Side-chain changes in a minibinder against a Trm112p-domain protein

The starting design is a 69-residue minibinder that sits with one helix and a pair of strands against a Trm112p-domain-containing protein from Basidiomycota. Nothing here was measured in an experiment: the structures and binding effects are all computational predictions.

Target sequence: MRLITHNLLSCHAKLCSAPTNFPLDLQNCTTVEDRPVDFNPDFLRGFLPKLEWPALLRASRQLGDASLPEQPPASFTLSHTTASTEDAMQTEKATSSEDEEEVLKKLHHVLLELHVIDGEMTCPSCHRVFPIKSGIPNMLLAEHELRK

Starting design: QFSLDLTVLRIYLRNDPNAPPGMFTVVLKFRKFGRLELARAVENSPDAALFIIMEELDRILDDFMRADQ

The predicted pose of the binder on its target:
């Protein structure tokens, strides 16, 4: 399971409610693999506004990776919207291009190259455990267990 | 703060009375660009159907990333 996928997953159990059903906590991740993927900074810049950054940061730290900054660079959060382009440009001018590319490389590694093969995800609301086995998160619920 | 362009809503076993006996149906319910979409797999075990659904989610996500370019 990649962390880009984890960023989309929440607990849909009947007794859970937003926002505390997200993110799922990574626990007992005994097997994590690094699978190289070609670096594409333009795709990462385009995807940044779609990421739940606090969830990604939390999950990466639960895997023992501390390379991501506490806040996404302001250029990342504003690059998606045309109305904020001037403000983003001012913020981007304050950040060096080397620092931005370094953050994008770390994001690339954490988001796309780390694979949780064996581990667990735990809902912070209802404490339901979703095992990860052979890289596949078992998110299965019966229809009667689902939030309507 | 949340991406509204792609959201996973549910991944679950469905009891499908029209499915062949001994088959398991796993459904992925998701929203893409404001539209509700379903993907399903019908396999001879829940784990086999889940595998196909999680591979489908990975492919949807990769395609979604490309569609923004």
């Amino acid at each position: 399971m990649r962390l880009i996928t984890h960023n989309l997953l929440s607990c849909h159990a009947k007794l859970c409610s937003a926002p505390t059903n997200f993110p799922l906590d990574l626990q007992n991740c005994t097997t994590v693999e690094d699978r190289p993927v070609d670096f594409n900074p333009d795709f990462l810049r385009g995807f940044l506004p779609k990421l739940e950054w606090p969830a990604l940061l939390r999950a990466s730290r639960q895997l023992g990776d501390a390379s991501l900054p506490e806040q996404p660079p302001a250029s990342f959060t504003l690059s998606h919207t045309t109305a904020s382009t001037e403000d983003a440009m001012q913020t981007e001018k304050a950040t060096s291009s080397e620092d931005e590319e370094e953050v994008l490389k770390k994001l690339h590694h954490v988001l796309l190259e780390l694979h949780v093969i064996d581990g667990e995800m735990t809902c912070p609301s209802c404490h339901r455990v979703f095992p990860i086995k052979s890289g596949i998160p078992n998110m299965l619920l019966a229809e009667h267990e689902l939030r309507k | 703060q949340f991406s509204l362009d792609l959201t996973v809503l549910r991944i679950y076993l469905r009891n499908d009375p029209n499915a062949p006996p001994g088959m398991f149906t796993v459904v992925l319910k998701f929203r893409k660009f404001g539209r509700l979409e379903l993907a399903r797999a019908v396999e001879n075990s829940p784990d086999a159907a889940l595998f196909i659904i999680m591979e489908e989610l990975d492919r949807i996500l990769d395609d979604f990333m490309r569609a923004d370019q």

The binder's first strand makes backbone hydrogen bonds to target H12 and L141, while V26 on its second strand rests on target L140. Along the binder's helix, L50, F51 and M54 gather around target I136, and D58 and D62 form salt bridges with target R2. Further on, binder L61, F64 and M65 cover a hydrophobic patch made by target I4, L8 and F47. This design serves as the current lead until another scores above it.

The first design changes Y to I at position 12 and L to P at position 13, both in the first strand. Binder Y12 lies against target E143 and L146, and L13 pairs its backbone with that of target L141. Predicted affinity falls. The isoleucine keeps only the contact with target L146, and the proline hardly reaches the target. Proline has no amide hydrogen to donate, so it plausibly disrupts the strand pairing, though losing the tyrosine may also contribute.

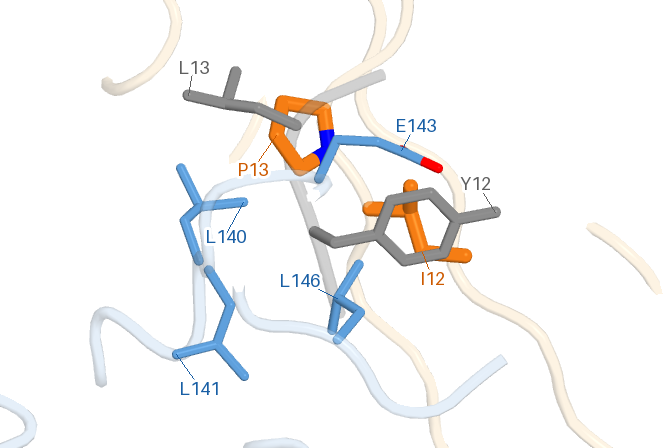
Y to I at position 12 and L to P at position 13, with old side chains in gray, new ones in orange, and target L140, L141, E143 and L146 in blue. Each close-up shows one of several predicted models, with close polar atoms joined by dashes; the description keeps to bonds found in a majority of the models.

On the helix, the next design takes F to Y at position 51 and L to H at position 61. The phenylalanine touches target I136, and the leucine touches target I4 and L8. This pair scores below the current lead. Both new residues keep those contacts, and the histidine also reaches target F47. A polar ring in a hydrophobic patch is a likely cost, but the two mutations are not tested apart.

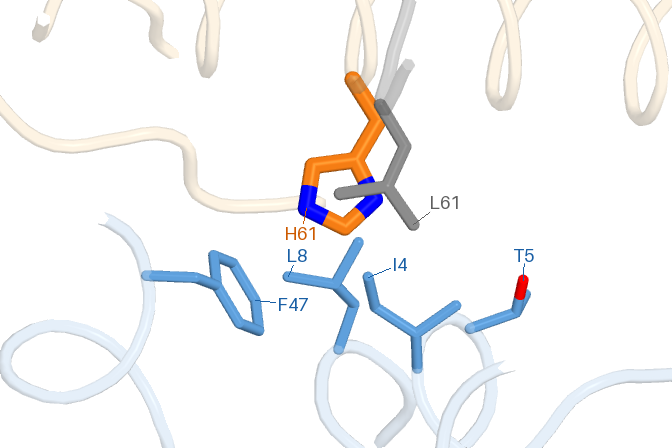
L to H at position 61, beside target I4, T5, L8 and F47.

In the binder's N-terminal loop, L to F at position 4 replaces a residue with no consistent target contact. The result is a predicted gain, and this design becomes the current lead. The new ring lies against target F43, F47 and K50. It probably helps by reaching an aromatic patch that the smaller leucine leaves uncovered.

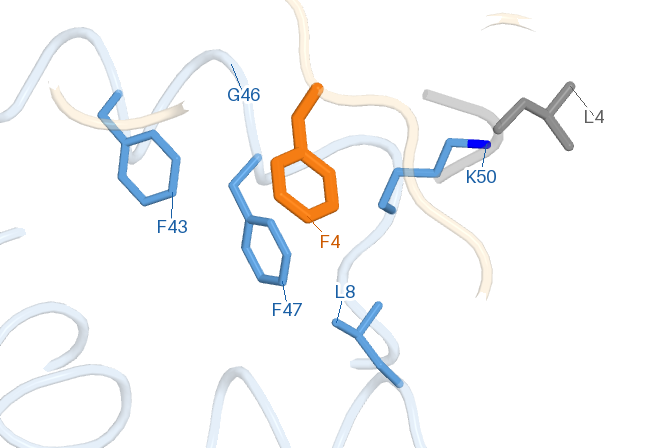
L to F at position 4 among target L8, F43, G46, F47 and K50, with the old binder overlaid on the new pose.

Near the end of the helix comes D to E at position 68. In the current lead, the aspartate sits close to target D42, another negative charge. The design shows a predicted loss. The glutamate leans on target K50 and forms a salt bridge with it, which looks favorable, so the contacts do not explain the result.

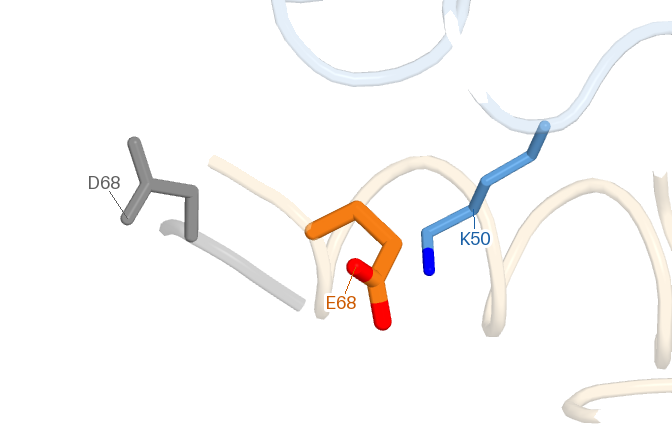
D to E at position 68 and target K50, with the old binder overlaid on the new pose.

F to K at position 2 swaps a loop ring that touches target F43 for a charged side chain. Predicted affinity is about unchanged, and the current lead stays. The lysine finds no lasting partner on the target, which suggests that the ring's contact contributes little.

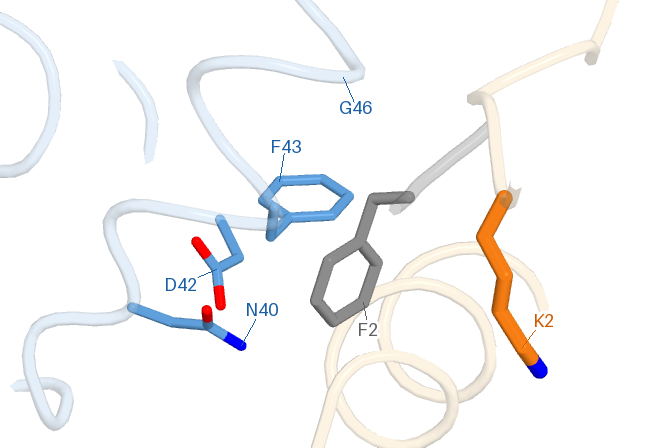
F to K at position 2, near target N40, D42, F43 and G46.

Another design combines R to G at position 10 with L to I at position 61. The arginine lies on target L146 and hydrogen bonds to the backbone of target R147, while the leucine contacts target I4, T5 and L8. Predicted affinity rises, and both mutations join binder F4 in the current lead. The glycine only grazes the target, and the isoleucine keeps the leucine's partners. Nearby, binder V8 gains a backbone hydrogen bond to target H12, binder I11 pairs its backbone with target L141, and binder Y12 also reaches that leucine. Binder V8 and L50 lose their packing against target L8 and L140, respectively. The strand may be settling into better pairing, but neither mutation can be credited alone.

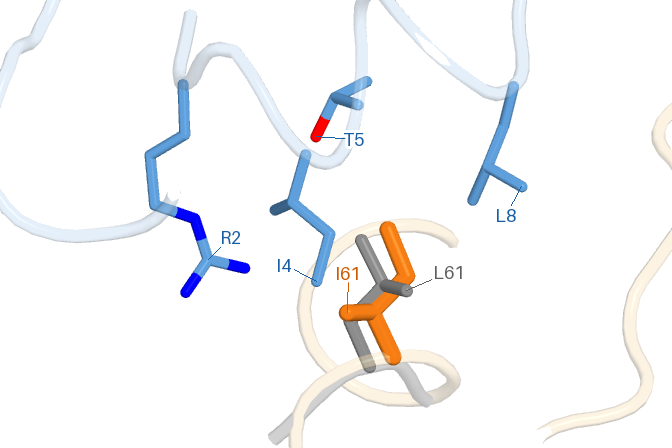
L to I at position 61, with target R2, I4, T5 and L8.

V to S at position 8 and V to F at position 26 alter both strands. Binder V8 makes the backbone hydrogen bond to target H12, and binder V26 rests on target L140. The predicted loss is large. The model cannot place this binder reliably, so there are no new contacts to interpret. Serine favors strands less than valine does and phenylalanine may be too bulky, but both explanations are guesses.

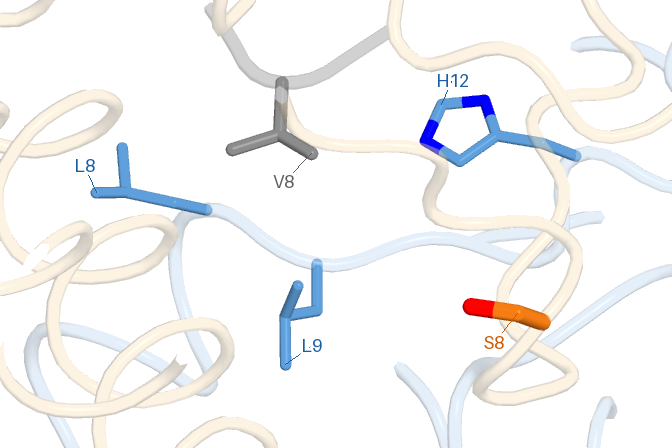
V to S at position 8 near target L8, L9 and H12, with the variant overlaid on the earlier design's pose.

F to R at position 51 replaces the helix ring that touches target I136. The design scores about level with the current lead and is not carried forward. Arginine touches the same isoleucine, presumably through its aliphatic stem, so an aromatic ring seems unnecessary here.

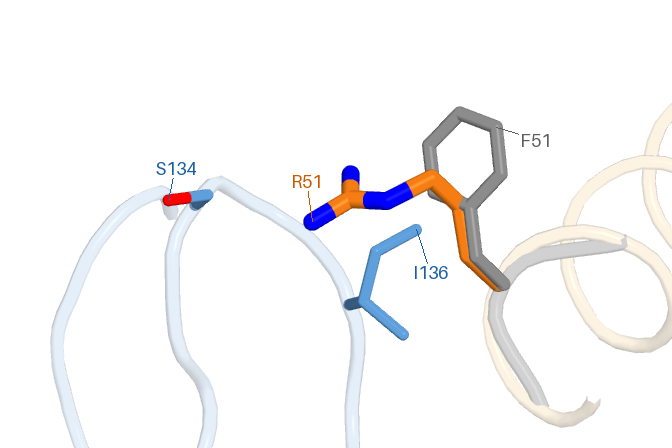
F to R at position 51, next to target S134 and I136.

In the first strand, T to W at position 7 changes a residue that hydrogen bonds to target K50. Predicted affinity falls sharply. The tryptophan lies against target L8, while binder F4 loses contact with target L8 and F43, and binder L6 loses a backbone hydrogen bond to target K50. The large indole appears to compete for space that binder F4 already uses.

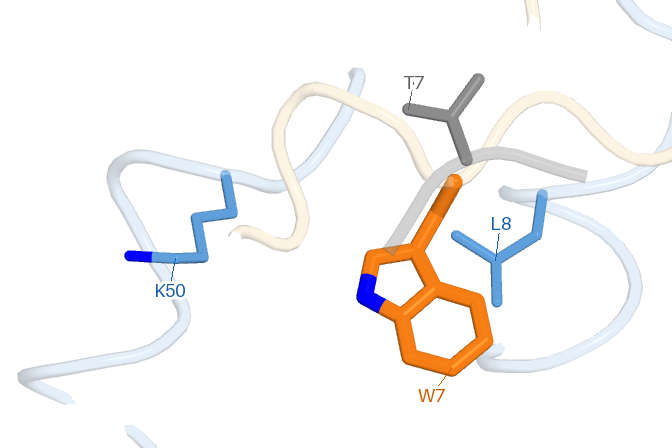
T to W at position 7, with target L8 and K50.

The next design pairs V to A at position 8 with P to L at position 46. The valine has its backbone hydrogen bond to target H12, and the proline, on the helix, only brushes target L140. It scores far below the current lead. The pose shifts: the leucine now sits against target L140, the alanine makes only glancing contacts, and binder F4 comes away from target F43 and F47. Both designs that replace binder V8 fare badly, hinting that valine supports the strand, although each carries a second mutation.

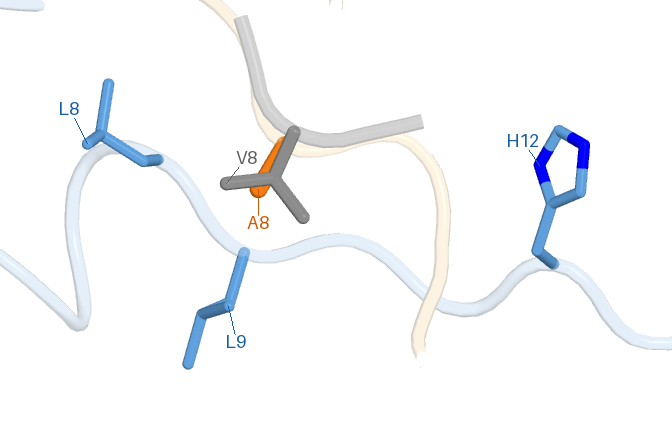
V to A at position 8, beside target L8, L9 and H12.

V to Y at position 26 changes only the second-strand residue that rests on target L140. This brings a predicted loss. The tyrosine still touches that leucine, but binder F4 loses target L8, F43 and F47, while binder F2 moves onto target N7, L8 and F47. A large ring at position 26 may alter how the whole binder sits, which would also fit the design with phenylalanine there.

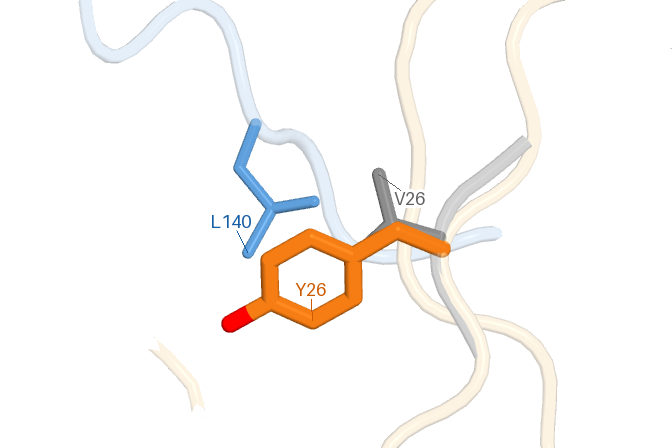
V to Y at position 26 and target L140.

D to A at position 68 removes an aspartate that, in the current lead, hydrogen bonds to the backbone of target F43. The design scores above the current lead and takes its place. Alanine sits directly against target F43. With glutamate scoring below aspartate and alanine above it, a reasonable inference is that a small, uncharged, helix-friendly residue suits this spot near target D42 and F43 better than an acid does.

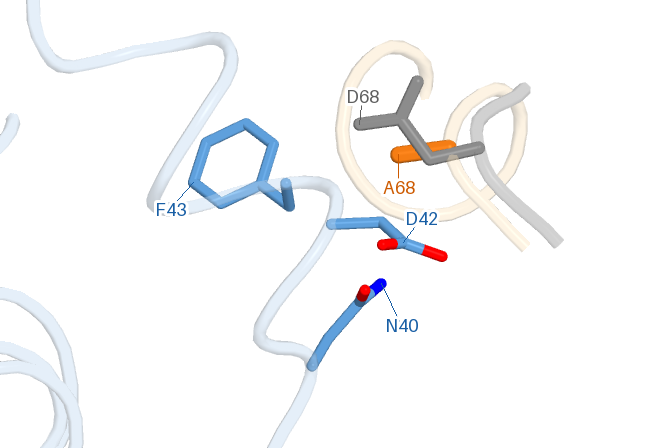
D to A at position 68, near target N40, D42 and F43.

Back on the first strand, I to K at position 11 comes with Y to Q at position 12. The isoleucine contacts target M139 and pairs its backbone with target L141, and the tyrosine covers target L141, E143 and L146. A large predicted loss follows. The lysine touches target L146 instead, the glutamine makes almost no contact, and binder L13 loses its backbone hydrogen bonds to target L141 and E143. These flexible polar residues probably cannot supply the packing that holds the strand in register.

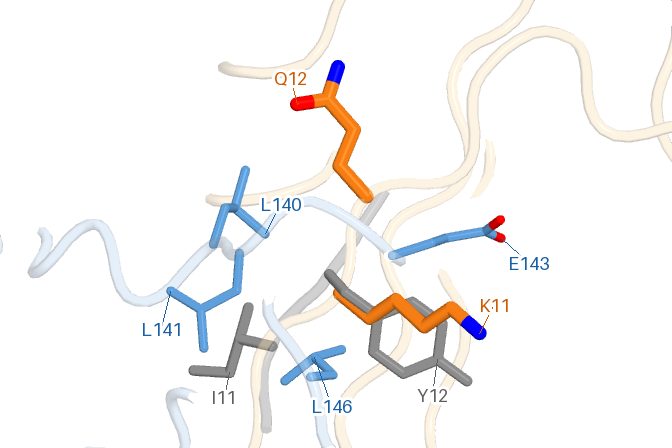
I to K at position 11 and Y to Q at position 12 by target L140, L141, E143 and L146, with the old binder overlaid on the new pose.

L to E at position 9 puts a charge on a strand residue that makes a backbone hydrogen bond to target H12. Predicted affinity holds roughly steady, and the current lead keeps its leucine. Glutamate makes the same bond, as one might expect when a contact runs through the main chain.

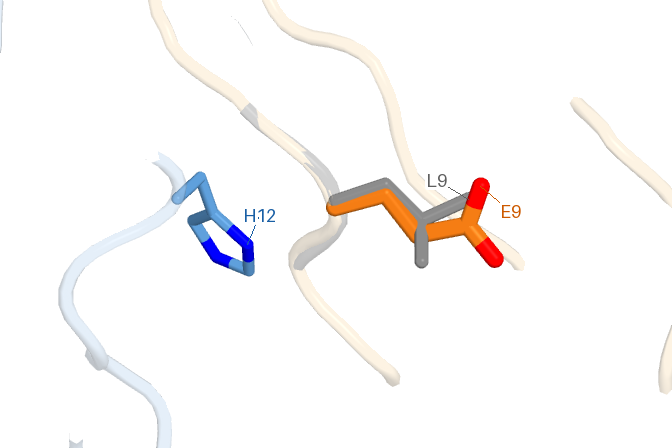
L to E at position 9, beside target H12.

On the helix, D to Y at position 47 replaces a residue that only skims target N138. There is no clear predicted gain or loss, so the aspartate stays. The tyrosine makes no persistent contact, suggesting that this position lies outside the working interface.

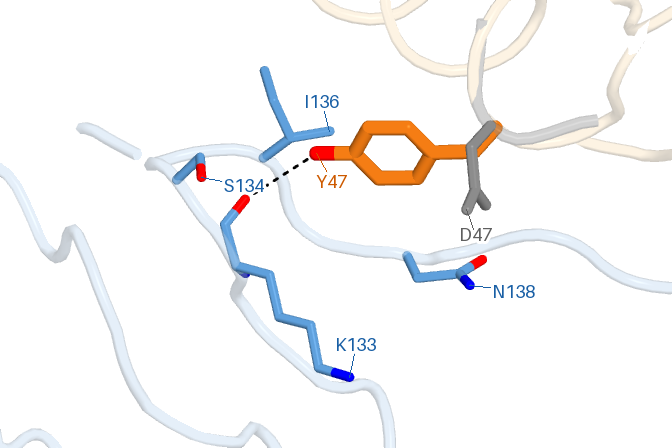
D to Y at position 47, with target K133, S134, I136 and N138.

I to V at position 61 trims one carbon from the side chain that contacts target I4 and L8. Predicted affinity falls a long way. Valine keeps target I4 but no longer reaches target L8. Binder F4 also loses that leucine, and binder F2 loses target F43 and G46. The shorter side chain likely underfills the patch and unsettles the loop packed beside it.

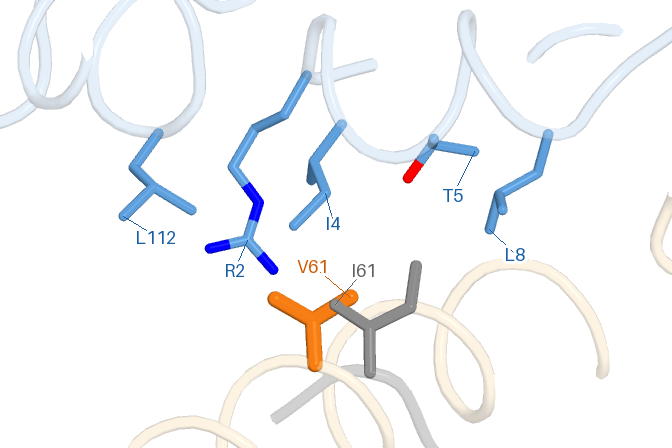
I to V at position 61, among target R2, I4, T5, L8 and L112.

F to R at position 51 returns together with M to W at position 54. The phenylalanine touches target I136, and the methionine touches target I136 and P137. The pair scores about the same as the current lead and is not kept. The tryptophan spreads over target T5, L9, I136, P137 and M139 and hydrogen bonds to the backbone of target P137. Meanwhile, the arginine scarcely reaches target I136, and binder I11 loses target M139, so the gains and losses may cancel.

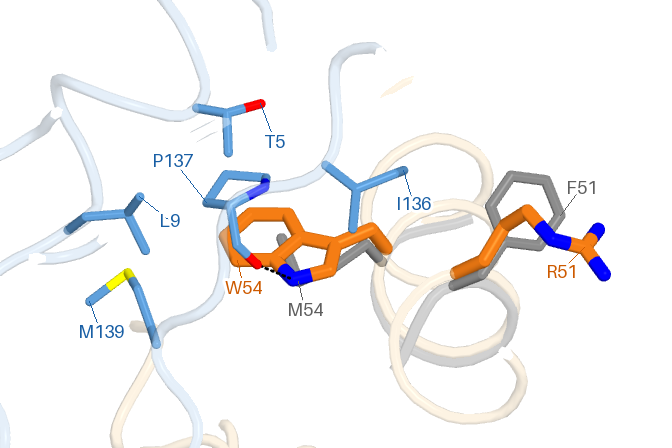
M to W at position 54 and F to R at position 51, with target T5, L9, I136, P137 and M139.

The best design overall carries L to F at position 4, R to G at position 10, L to I at position 61 and D to A at position 68. It scores far above the starting design, and its interface is predicted with confidence.

Final design: QFSFDLTVLGIYLRNDPNAPPGMFTVVLKFRKFGRLELARAVENSPDAALFIIMEELDRIIDDFMRAAQ

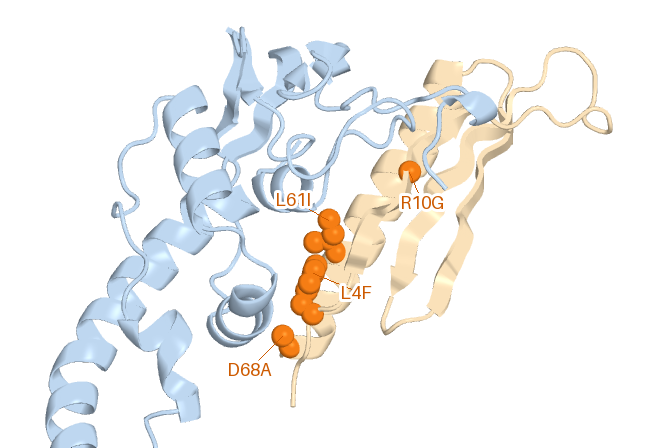
The whole final complex, with the target in pale blue, the binder in pale orange and the side chains that differ from the start as orange spheres.

Against this target, the predictions favor a close hydrophobic fit over target I4, L8, F43 and F47. On the binder, that means phenylalanine at position 4, alanine in preference to an acid at 68, and an aliphatic residue at 61 long enough to reach target L8. They also favor a strand that hydrogen bonds to target H12, L141 and E143, with binder V8, I11, Y12 and L13 in place. Glycine at 10 fits this arrangement, though it is tested only alongside isoleucine at 61. A compact valine at binder position 26 suits target L140. The best design also keeps binder L50 and M54 on target I136, and binder D58 and D62 paired with target R2, although the leucine and those two acids are never varied.

Binder positions 2, 9, 47 and 51 accept the substitutions tried singly with little predicted effect. The predictions argue against large rings at positions 7 and 26 and against valine at 61. Less directly, because these come in pairs, they disfavor histidine at 61, serine or alanine at 8, flexible polar residues at 11 and 12, and proline at 13. A new contact is not enough for a predicted gain, particularly when it pulls binder F4 off its patch or breaks the strand pairing.